# Side-chain changes in an antibody Fv designed against phospholipase A2 SSD1043

A protein surface that mixes nonpolar side chains with charged and hydrogen-bonding groups poses a chemical problem: a binder must displace water from the former without leaving the latter buried and unpaired. Here an antibody Fv was varied against such a surface on phospholipase A2 SSD1043 from the centipede Scolopendra dehaani. All structures and binding effects were computed, and experiments would be needed to confirm them.

Target sequence: SLANFFFMTLTAAKRSPQEYDGYGNYCGWGGEGTPVDSIDRCCQVHDNCYGTVNENECGHYIRNVKLIDYDWHMEGTEIVCDPKDDACGRALCKCDKDIIDCFNENDKDYNPEYNKVIG

Starting Fv: VH: QVQLVQSGAEVKKPGASVKVSCKASGYTSTINWINWMRQAPGQGLEWMGYIYLDSGFKTYADKFQGRVTFTLDTSISTAYMELSRLRSDDTAVYYCARFSPILDQGLPWVDIWGQGTLVTVSS VL: DVVMTQSPLSLPVTLGQPASISCRSSQSLLSSVGTDRLHWYLQKPGQSPQLLIYLGSKRYSGVPDRFSGSGSGTDFTLKISRVEAEDVGVYYCMQSRPVSFTFGQGTKLEIK

The predicted pose of the binder on its target:
């Protein structure tokens, strides 16, 4: 769920969730056009990940994938998805883990000017 | 040292709306999520939803969906809960409460509560 | 939603005697790290709820060691080893799975 993603970001990302929300063309609600940088590309990949998971691992759910709960924890600095979740939960957790890892790997490219909420 | 200070008691008629404020004070950094609960006289606690102060991310409990709105004024660290189309059974003490800013391996809990705001709905 | 069921709902206790309050959830509250998303609160007469126990068994700062939490998964217990006059009030369990929170009905502890 988005709540899982928020807690995961708060726990494991180098920046606060608000520094990513509203960033570039893809971080936040919807998206189109060319990603503005590597951080924005992380968000584009994440949006595509949710789209793919919605059609495949979560395709039997009526419920919005953003409301589907999964379990996770930290092992050191690594985000670990619970292998005991169903396929949908594991896939959503992976989408969220991957964007946070992507954010941390590309943190040097973060530009506050691309975030409308933060100057 | 952290305090959540709520607005004062309200008396409303059925059909009206009420807006309760919750101001965070007395600390250095982070009340990230504010929960809203209520308690009817002589009854138990009922969770209404939460709002994340920095982004405005929010969730409403199903029972209140469509009647409750959570908002923020980040300039004064204040969260608001507005409940519309009030009925007599909305008479309750309304509480705000925060998440602990420290997550134990990503597991949250609620640690600090406001003093409560009595809302009385009567004709 | 996760349904939380407390028992008993009314608990008269003699001063100095132990008390035990049960909380059952309709779904497991156990996380992947082995910690339960279950918390206990005391609401003294005329006051806001205050946290006693978080994450199943952890005592919050300033809570006397006569309070203890135990159980896992779906069945949880709050114990008071020796009840004191200041322990009067209503005890609530609360679950904190990320999508929504729910409370038990409350257990009113009274001195008889």
């Amino acid at each position: 769920s988005l709540a899982n993603f928020f807690f995961m970001t708060l726990t494991a990302a180098k920046r606060s969730p608000q520094e990513y929300d509203g960033y570039g063309n893809y971080c936040g609600w919807g998206g189109e056009g060319t990603p503005v940088d590597s951080i924005d590309r992380c968000c584009q990949v994440h949006d595509n990940c949710y789209g793919t998971v919605n059609e495949n691992e979560c395709g039997h759910y009526i419920r919005n994938v953003k409301l589907i709960d999964y379990d996770w924890h930290m092992e050191g600095t690594e985000i670990v998805c619970d292998p005991k979740d169903d396929a949908c939960g594991r896939a959503l957790c992976k989408c969220d883990k991957d964007i946070i890892d992507c954010f941390n790997e590309n943190d040097k490219d973060y530009n506050p000017e691309y975030n409308k909420v933060i100057g | 040292q952290v305090q959540l200070v709520q607005s004062g008691a309200e008396v409303k008629k059925p059909g009206a709306s009420v807006k309760v404020s919750c101001k965070a004070s007395g600390y250095t950094s982070t009340i990230n999520w504010i929960n809203w609960m209520r308690q009817a006289p002589g009854q138990g606690l009922e969770w209404m939803g939460y709002i994340y102060l920095d982004s405005g991310f929010k969730t409403y409990a199903d029972k209140f969906q469509g009647r409750v709105t959570f908002t923020l004024d980040t300039s004064i660290s204040t969260a608001y809960m507005e409940l519309s189309r009030l009925r007599s059974d909305d008479t309750a003490v309304y509480y705000c409460a925060r998440f602990s800013p420290i997550l134990d391996q990503g597991l949250p809990w609620v640690d600090i509560w406001g003093q409560g705001t009595l809302v009385t709905v009567s004709s | 939603d996760v349904v939380m069921t407390q028992s008993p709902l009314s608990l008269p206790v003699t001063l100095g005697q132990p008390a035990s309050i049960s909380c059952r959830s309709s779904q497991s509250l156990l996380s992947s790290v082995g910690t339960d998303r279950l918390h206990w609160y005391l609401q003294k007469p005329g006051q806001s709820p205050q946290l006693l126990i978080y994450l199943g068994s952890k005592r919050y700062s300033g809570v006397p060691d006569r309070f203890s939490g135990s159980g896992s998964g779906t069945d949880f217990t709050l114990k008071i080893s020796r009840v004191e006059a200041e322990d009067v009030g209503v005890y609530y369990c609360m679950q904190s799975r990320p999508v929504s929170f729910t409370f038990g009905q409350g257990t009113k502890l009274e001195i008889k």

Heavy- and light-chain residues carry the prefixes H: and L:, and target residues carry none. Numbering is sequential along each chain and follows no antibody scheme. Each variant was built from, and compared with, the best design up to that point, called the reference. The initial reference was the starting Fv, which could not be placed reliably on the target.

## 1. L:S32R

All told, the L:S32R variant was predicted to bind the target more weakly. A long, cationic side chain replaced a small hydroxyl-bearing one in CDR-L1. Neither design had a dependable binding mode, so contacts could not explain the loss. The change was dropped.

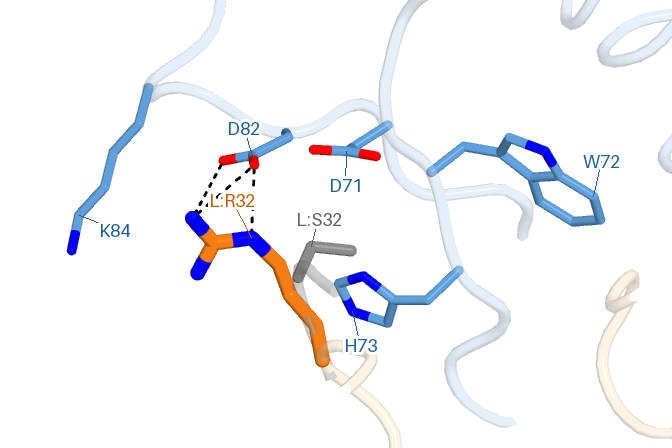
L:S32R with target D71, W72, H73, D82 and K84; close-ups show the old side chain in gray, the new one in orange and target residues in blue. Here and below, any dashes link polar atoms that lie close in one sampled model; the text counts only contacts that most of the models share.

## 2. H:F57I/L:R97Q

Variant H:F57I/L:R97Q was modelled as a compromised binder. It removed an aromatic ring from CDR-H2 and a positive charge from CDR-L3. Placement remained uncertain, neither change could be blamed individually, and both were discarded.

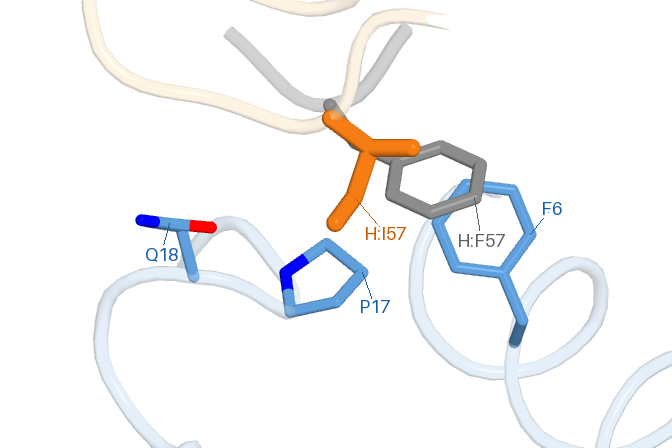
H:F57I with target F6, P17 and Q18, the old binder superposed on the new pose.

## 3. H:N32G/H:D54K/H:G106L

H:N32G/H:D54K/H:G106L seemed to diminish predicted affinity. CDR-H1 lost an amide, a CDR-H2 charge was reversed, and a flexible CDR-H3 glycine became leucine. Without a trustworthy complex the cause was unresolved, and the starting Fv remained the reference.

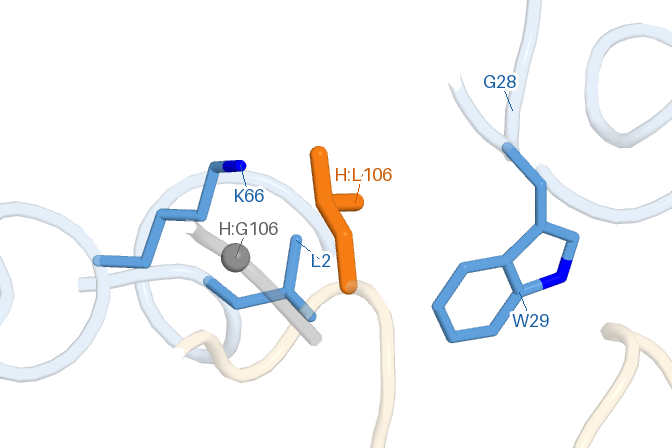
H:G106L with target L2, G28, W29 and K66, the old binder superposed on the new pose.

## 4. H:F57V/H:F99L/L:P98N

Overall, the H:F57V/H:F99L/L:P98N variant was expected to bind more weakly. The heavy-chain rings became smaller aliphatic groups, and CDR-L3 lost the backbone restraint of proline. No well-defined interface was available to interpret, and the changes were not kept.

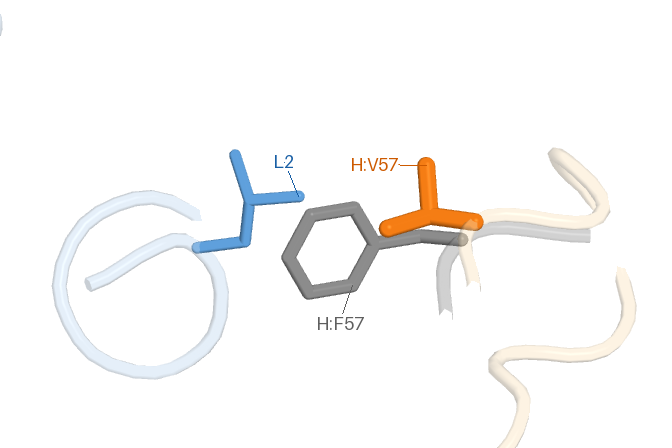
H:F57V with target L2, the old binder superposed on the new pose.

## 5. H:W33F

Variant H:W33F behaved in the predictions as an improved binder. The Fv now adopted a well-defined pose, with H:F33 in CDR-H1 resting against F6, F7 and L10, a nonpolar patch on the target's N-terminal helix. Phenylalanine is smaller than tryptophan and lacks its polar NH, which may have eased the fit. This variant became the reference.

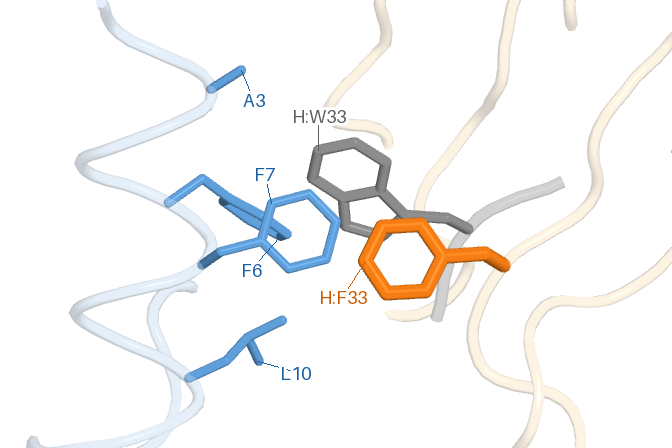
H:W33F with target A3, F6, F7 and L10.

## 6. H:F99M

H:F99M appeared to enhance computed affinity greatly. This CDR-H3 position lay against target F7 both before and after, so the gain involved no new partner. The flexible, nonpolar methionine plausibly conformed to the F7 ring better than a rigid phenyl group had. The change was carried forward.

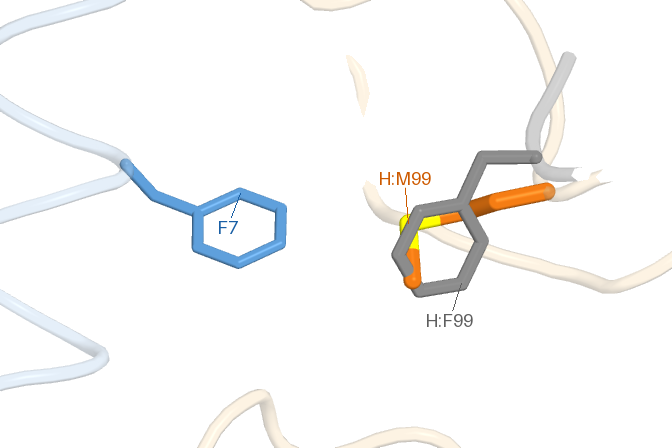
H:F99M with target F7.

## 7. H:Y50W/H:Q105L/L:G34R

On balance, the H:Y50W/H:Q105L/L:G34R variant was predicted to bind about as well as the reference. The larger H:W50 reached F6 as well as F7. H:Q105 had contacted H73 and M74 on a target strand and hydrogen-bonded to the M74 backbone, whereas leucine, unable to make that bond, lay against F7 and L10. L:R34 placed a positive charge near K84, where glycine had made no persistent contact.

Elsewhere, CDR-L3 gained contacts, but H:F57 lost A3, H:P108 lost F7, and the L:S32 backbone lost its hydrogen bond to D71. Added nonpolar burial may have been offset by these losses and by charge repulsion. The reference was retained.

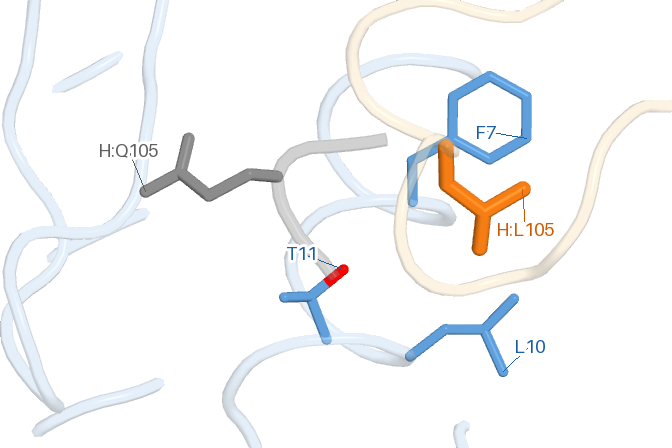
H:Q105L with target F7, L10 and T11, the old binder superposed on the new pose.

## 8. H:D54Q/H:F57W/L:V99S

Variant H:D54Q/H:F57W/L:V99S was modelled as a stronger binder. L:V99 had simply rested against D69, whereas serine hydrogen-bonded to it through both side chain and backbone, a more natural pairing for an acidic residue. H:W57 offered a broader ring to the same partners as before, L2, A3 and F6. Heavy-chain position 54 only grazed Q18 in either form.

L:P98 gained contact with D69, while the L:R97 salt bridge to D69, the L:S32 backbone bond to D71 and H:Q105 packing against M74 were lost. The individual contributions could not be separated, and all three changes entered the reference.

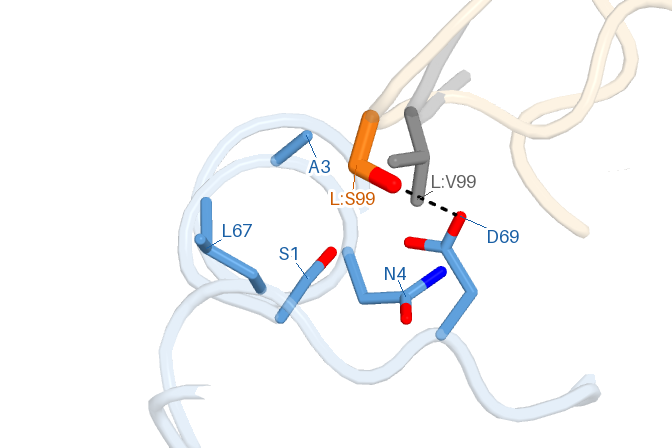
L:V99S with target S1, A3, N4, L67 and D69.

## 9. L:R97N

L:R97N seemed to leave predicted affinity essentially intact. Arginine, no longer in a salt bridge, made only marginal contact with D69, as did asparagine, which probably explained the tolerance. L:S32 gained contact with D71, while H:I102 lost F7 and L:P98 lost D69. The reference kept its arginine.

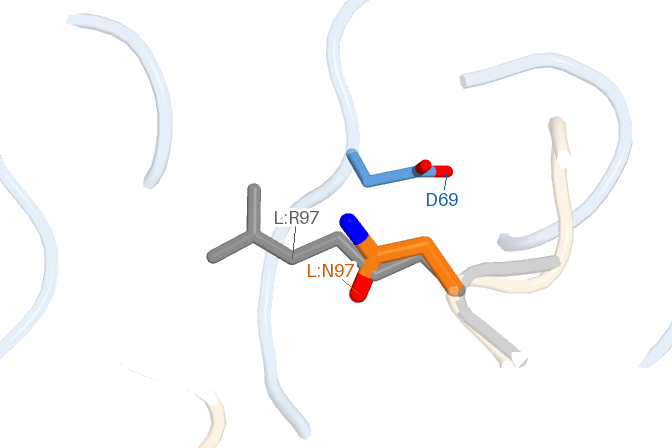
L:R97N with target D69.

## 10. H:S55N/L:S32H

All told, the H:S55N/L:S32H variant was computed to bind far more weakly. L:S32 had hydrogen-bonded to H73 and the W72 backbone. Histidine still touched H73 and D82, and also reached P83, but made neither bond. Heavy-chain position 55 stayed against Q18, and L:P98 exchanged D69 for A3. The lost hydrogen bonds were a likely cause, although H:S55N could have contributed. Neither change was kept.

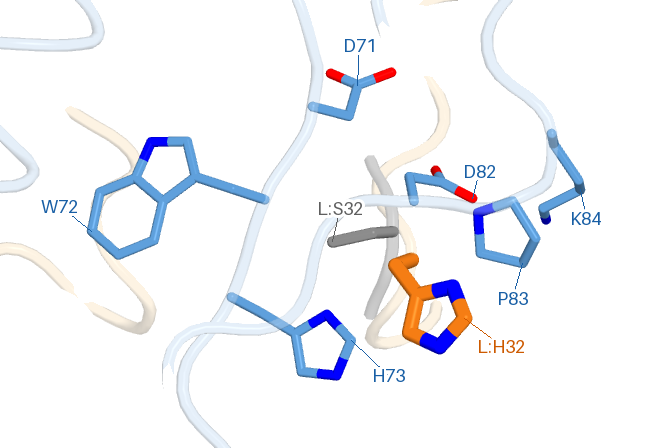
L:S32H with target D71, W72, H73, D82, P83 and K84.

## 11. L:P98R

Variant L:P98R was predicted to be a severely compromised binder. Proline had contacted both F7 and D69, but arginine retained only D69, and the pose shifted. H:Y50 and H:I102 lost F7, and H:Y52 lost L10. A new salt bridge from L:R97 to D71 and renewed H:Q105 contact with M74 did not compensate, suggesting that the compact proline helped seat the Fv on the helix. Proline was retained.

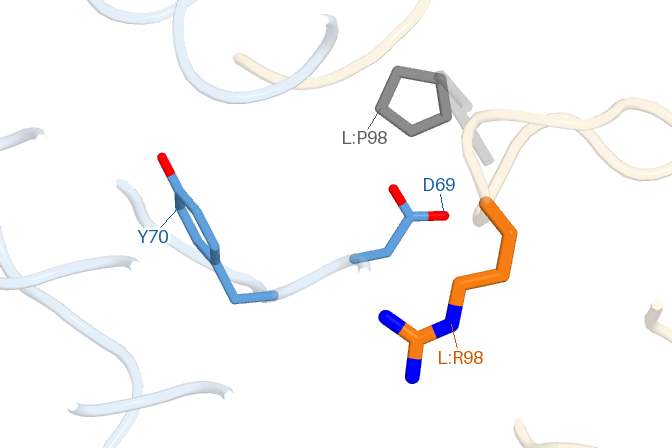
L:P98R with target D69 and Y70, the old binder superposed on the new pose.

## 12. H:S55P

H:S55P appeared to diminish modelled affinity. Serine had lain against Q18, whereas proline met V117 and I118, leaving Q18 to H:L53. H:Q105 and L:S32 gained strand interactions, but H:M99 lost F7, and D69 lost its contact with L:P98 and its bond to the L:S99 backbone. Proline may have reshaped CDR-H2 enough to disturb distant parts of the interface. The change was discarded.

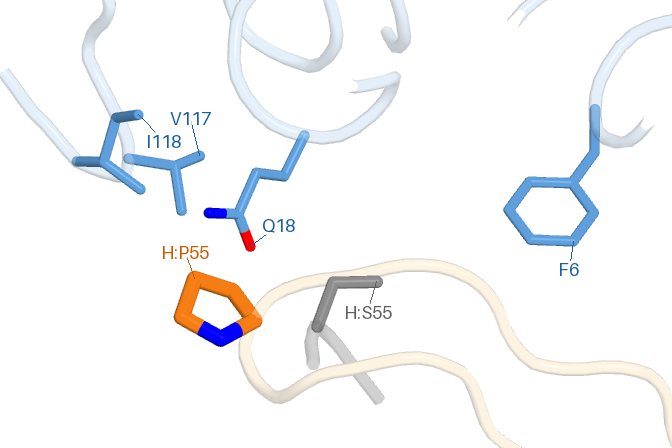
H:S55P with target F6, Q18, V117 and I118.

## 13. H:Q105W/L:S32K/L:P98I

Overall, the H:Q105W/L:S32K/L:P98I variant was expected to bind much more weakly. In the reference, H:Q105 touched H73, L:S32 hydrogen-bonded to W72 and H73, and L:P98 contacted F7 and D69. With bulkier residues at all three positions, the Fv could no longer be positioned reliably. No single cause could be assigned, and the reference stood.

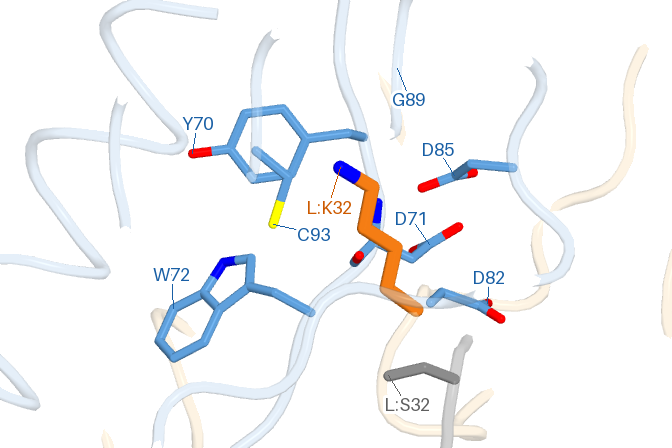
L:S32K with target residues including Y70, D71, W72 and D82, the variant superposed on the earlier design's pose.

## 14. H:M99G

Variant H:M99G behaved in the predictions as a far poorer binder. Removing the side chain abolished its contact with F7, and H:F33 also lost L10. Glycine probably left a cavity and loosened CDR-H3, costs that new L:R97 interactions with D69, including a hydrogen bond, did not offset. Methionine was retained.

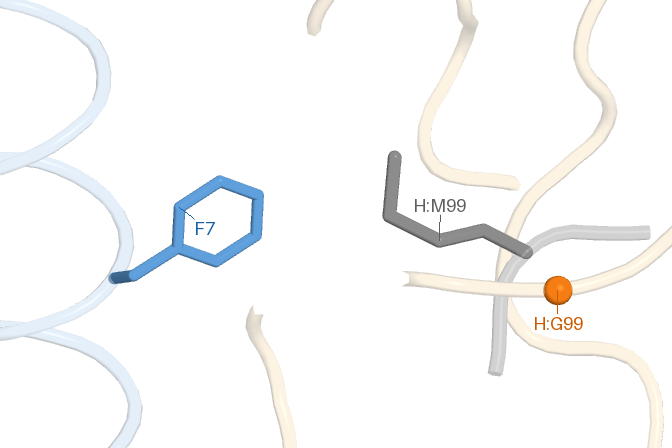
H:M99G with target F7.

## 15. H:Y50I/L:S32A

H:Y50I/L:S32A seemed to diminish computed affinity sharply. Isoleucine only brushed F7, against which the tyrosine ring had rested. Alanine stayed beside H73 but lost D82 and, lacking a hydroxyl, the hydrogen bonds to W72 and H73. H:Y52 also lost L10, H:I102 lost F7, and H:Q105 lost H73. Both helix and strand contacts suffered, so either change could have dominated. Both were dropped.

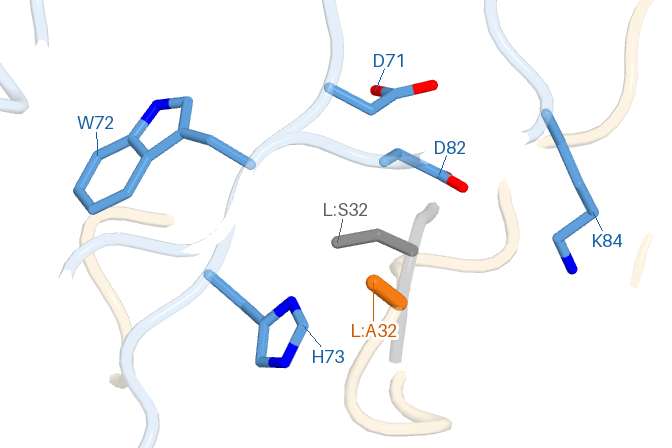
L:S32A with target D71, W72, H73, D82 and K84.

## 16. H:D104F/L:R97K/L:S99G

Taken as a whole, the H:D104F/L:R97K/L:S99G variant was predicted to bind far more weakly. A bulky ring replaced the aspartate beside M74, lysine conserved a peripheral charge, and glycine removed the hydroxyl that had bonded to D69. No dependable binding mode emerged to show which mattered most. The reference was unchanged.

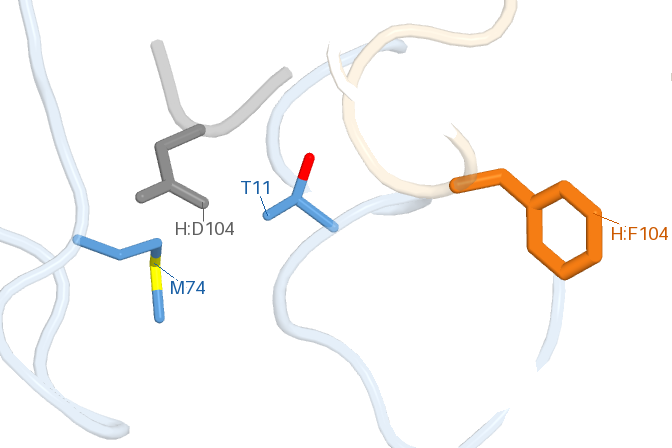
H:D104F with target T11 and M74, the variant superposed on the earlier design's pose.

## 17. H:F33I/L:V33G

Variant H:F33I/L:V33G was modelled as an improved binder. H:I33 kept F6 and F7 but gave up L10, and L:G33 only skimmed H73, which valine had contacted. Meanwhile, H:Y52 gained packing against P17 and Q18 and a hydrogen bond to Q18. H:Q105 lost H73, and D69 lost its L:P98 contact and its bond to the L:S99 backbone.

The smaller side chains may have let neighboring residues settle more favorably, although neither change was tested alone. Both were carried forward.

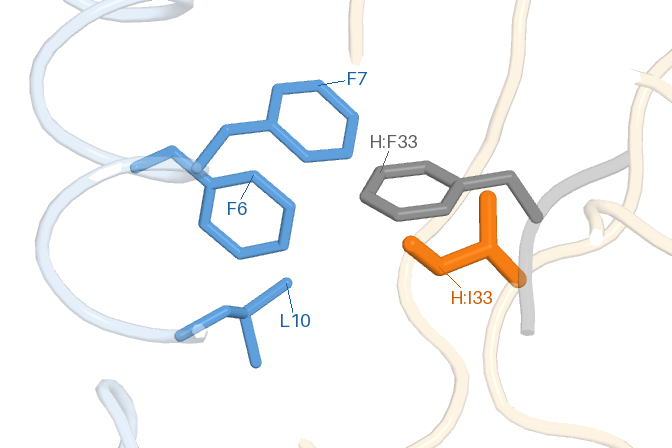
H:F33I with target F6, F7 and L10.

## The resulting design and the target's preferences

Variant 17 was the best design overall, with a confidently modelled interface and far better predicted binding than the starting Fv. It differed from the start by H:W33I/H:D54Q/H:F57W/H:F99M/L:V33G/L:V99S.

Final Fv: VH: QVQLVQSGAEVKKPGASVKVSCKASGYTSTINIINWMRQAPGQGLEWMGYIYLQSGWKTYADKFQGRVTFTLDTSISTAYMELSRLRSDDTAVYYCARMSPILDQGLPWVDIWGQGTLVTVSS VL: DVVMTQSPLSLPVTLGQPASISCRSSQSLLSSGGTDRLHWYLQKPGQSPQLLIYLGSKRYSGVPDRFSGSGSGTDFTLKISRVEAEDVGVYYCMQSRPSSFTFGQGTKLEIK

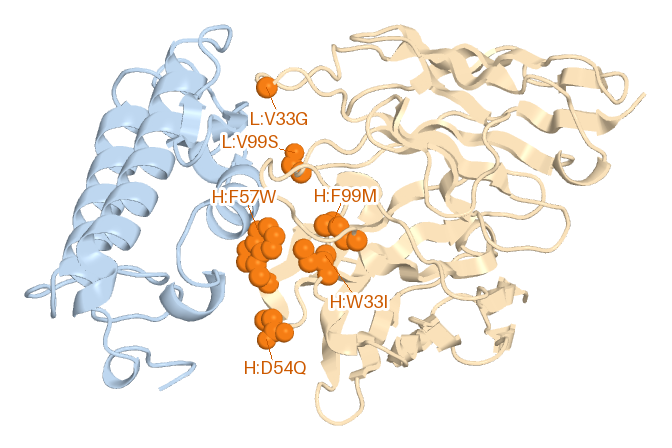
The whole final complex, with the target in pale blue, the binder in pale orange and side chains that differ from the start as orange spheres.

The predictions favored a closely fitted nonpolar surface over the target's N-terminal helix. H:I33, H:Y50, H:M99, H:I102, H:P108 and L:P98 surrounded F7, while H:W57 covered L2, A3 and F6, and H:Y52 spanned F6, L10, P17 and Q18. Fit appeared to matter more than bulk. In single heavy-chain changes, methionine outperformed both phenylalanine and glycine at position 99, and phenylalanine outperformed tryptophan at position 33. Aromatic rings at heavy-chain positions 50 and 57, and isoleucine at 33, were supported only by combined changes.

Around this core, the favored design supplied polar partners. L:S32 hydrogen-bonded to D71, W72 and H73, L:S99 to D69, H:Q105 to the M74 backbone, and the H:G106 backbone to T11, while L:R37 formed a salt bridge with D71. Every variant that replaced L:S32 or L:P98 fared worse, although most carried other changes too, pointing to a small hydroxyl side chain at the former and a compact, rigid residue at the latter. The predictions also disfavored proline at heavy-chain position 55, and changes that gained peripheral polar contacts at the expense of packing around F7.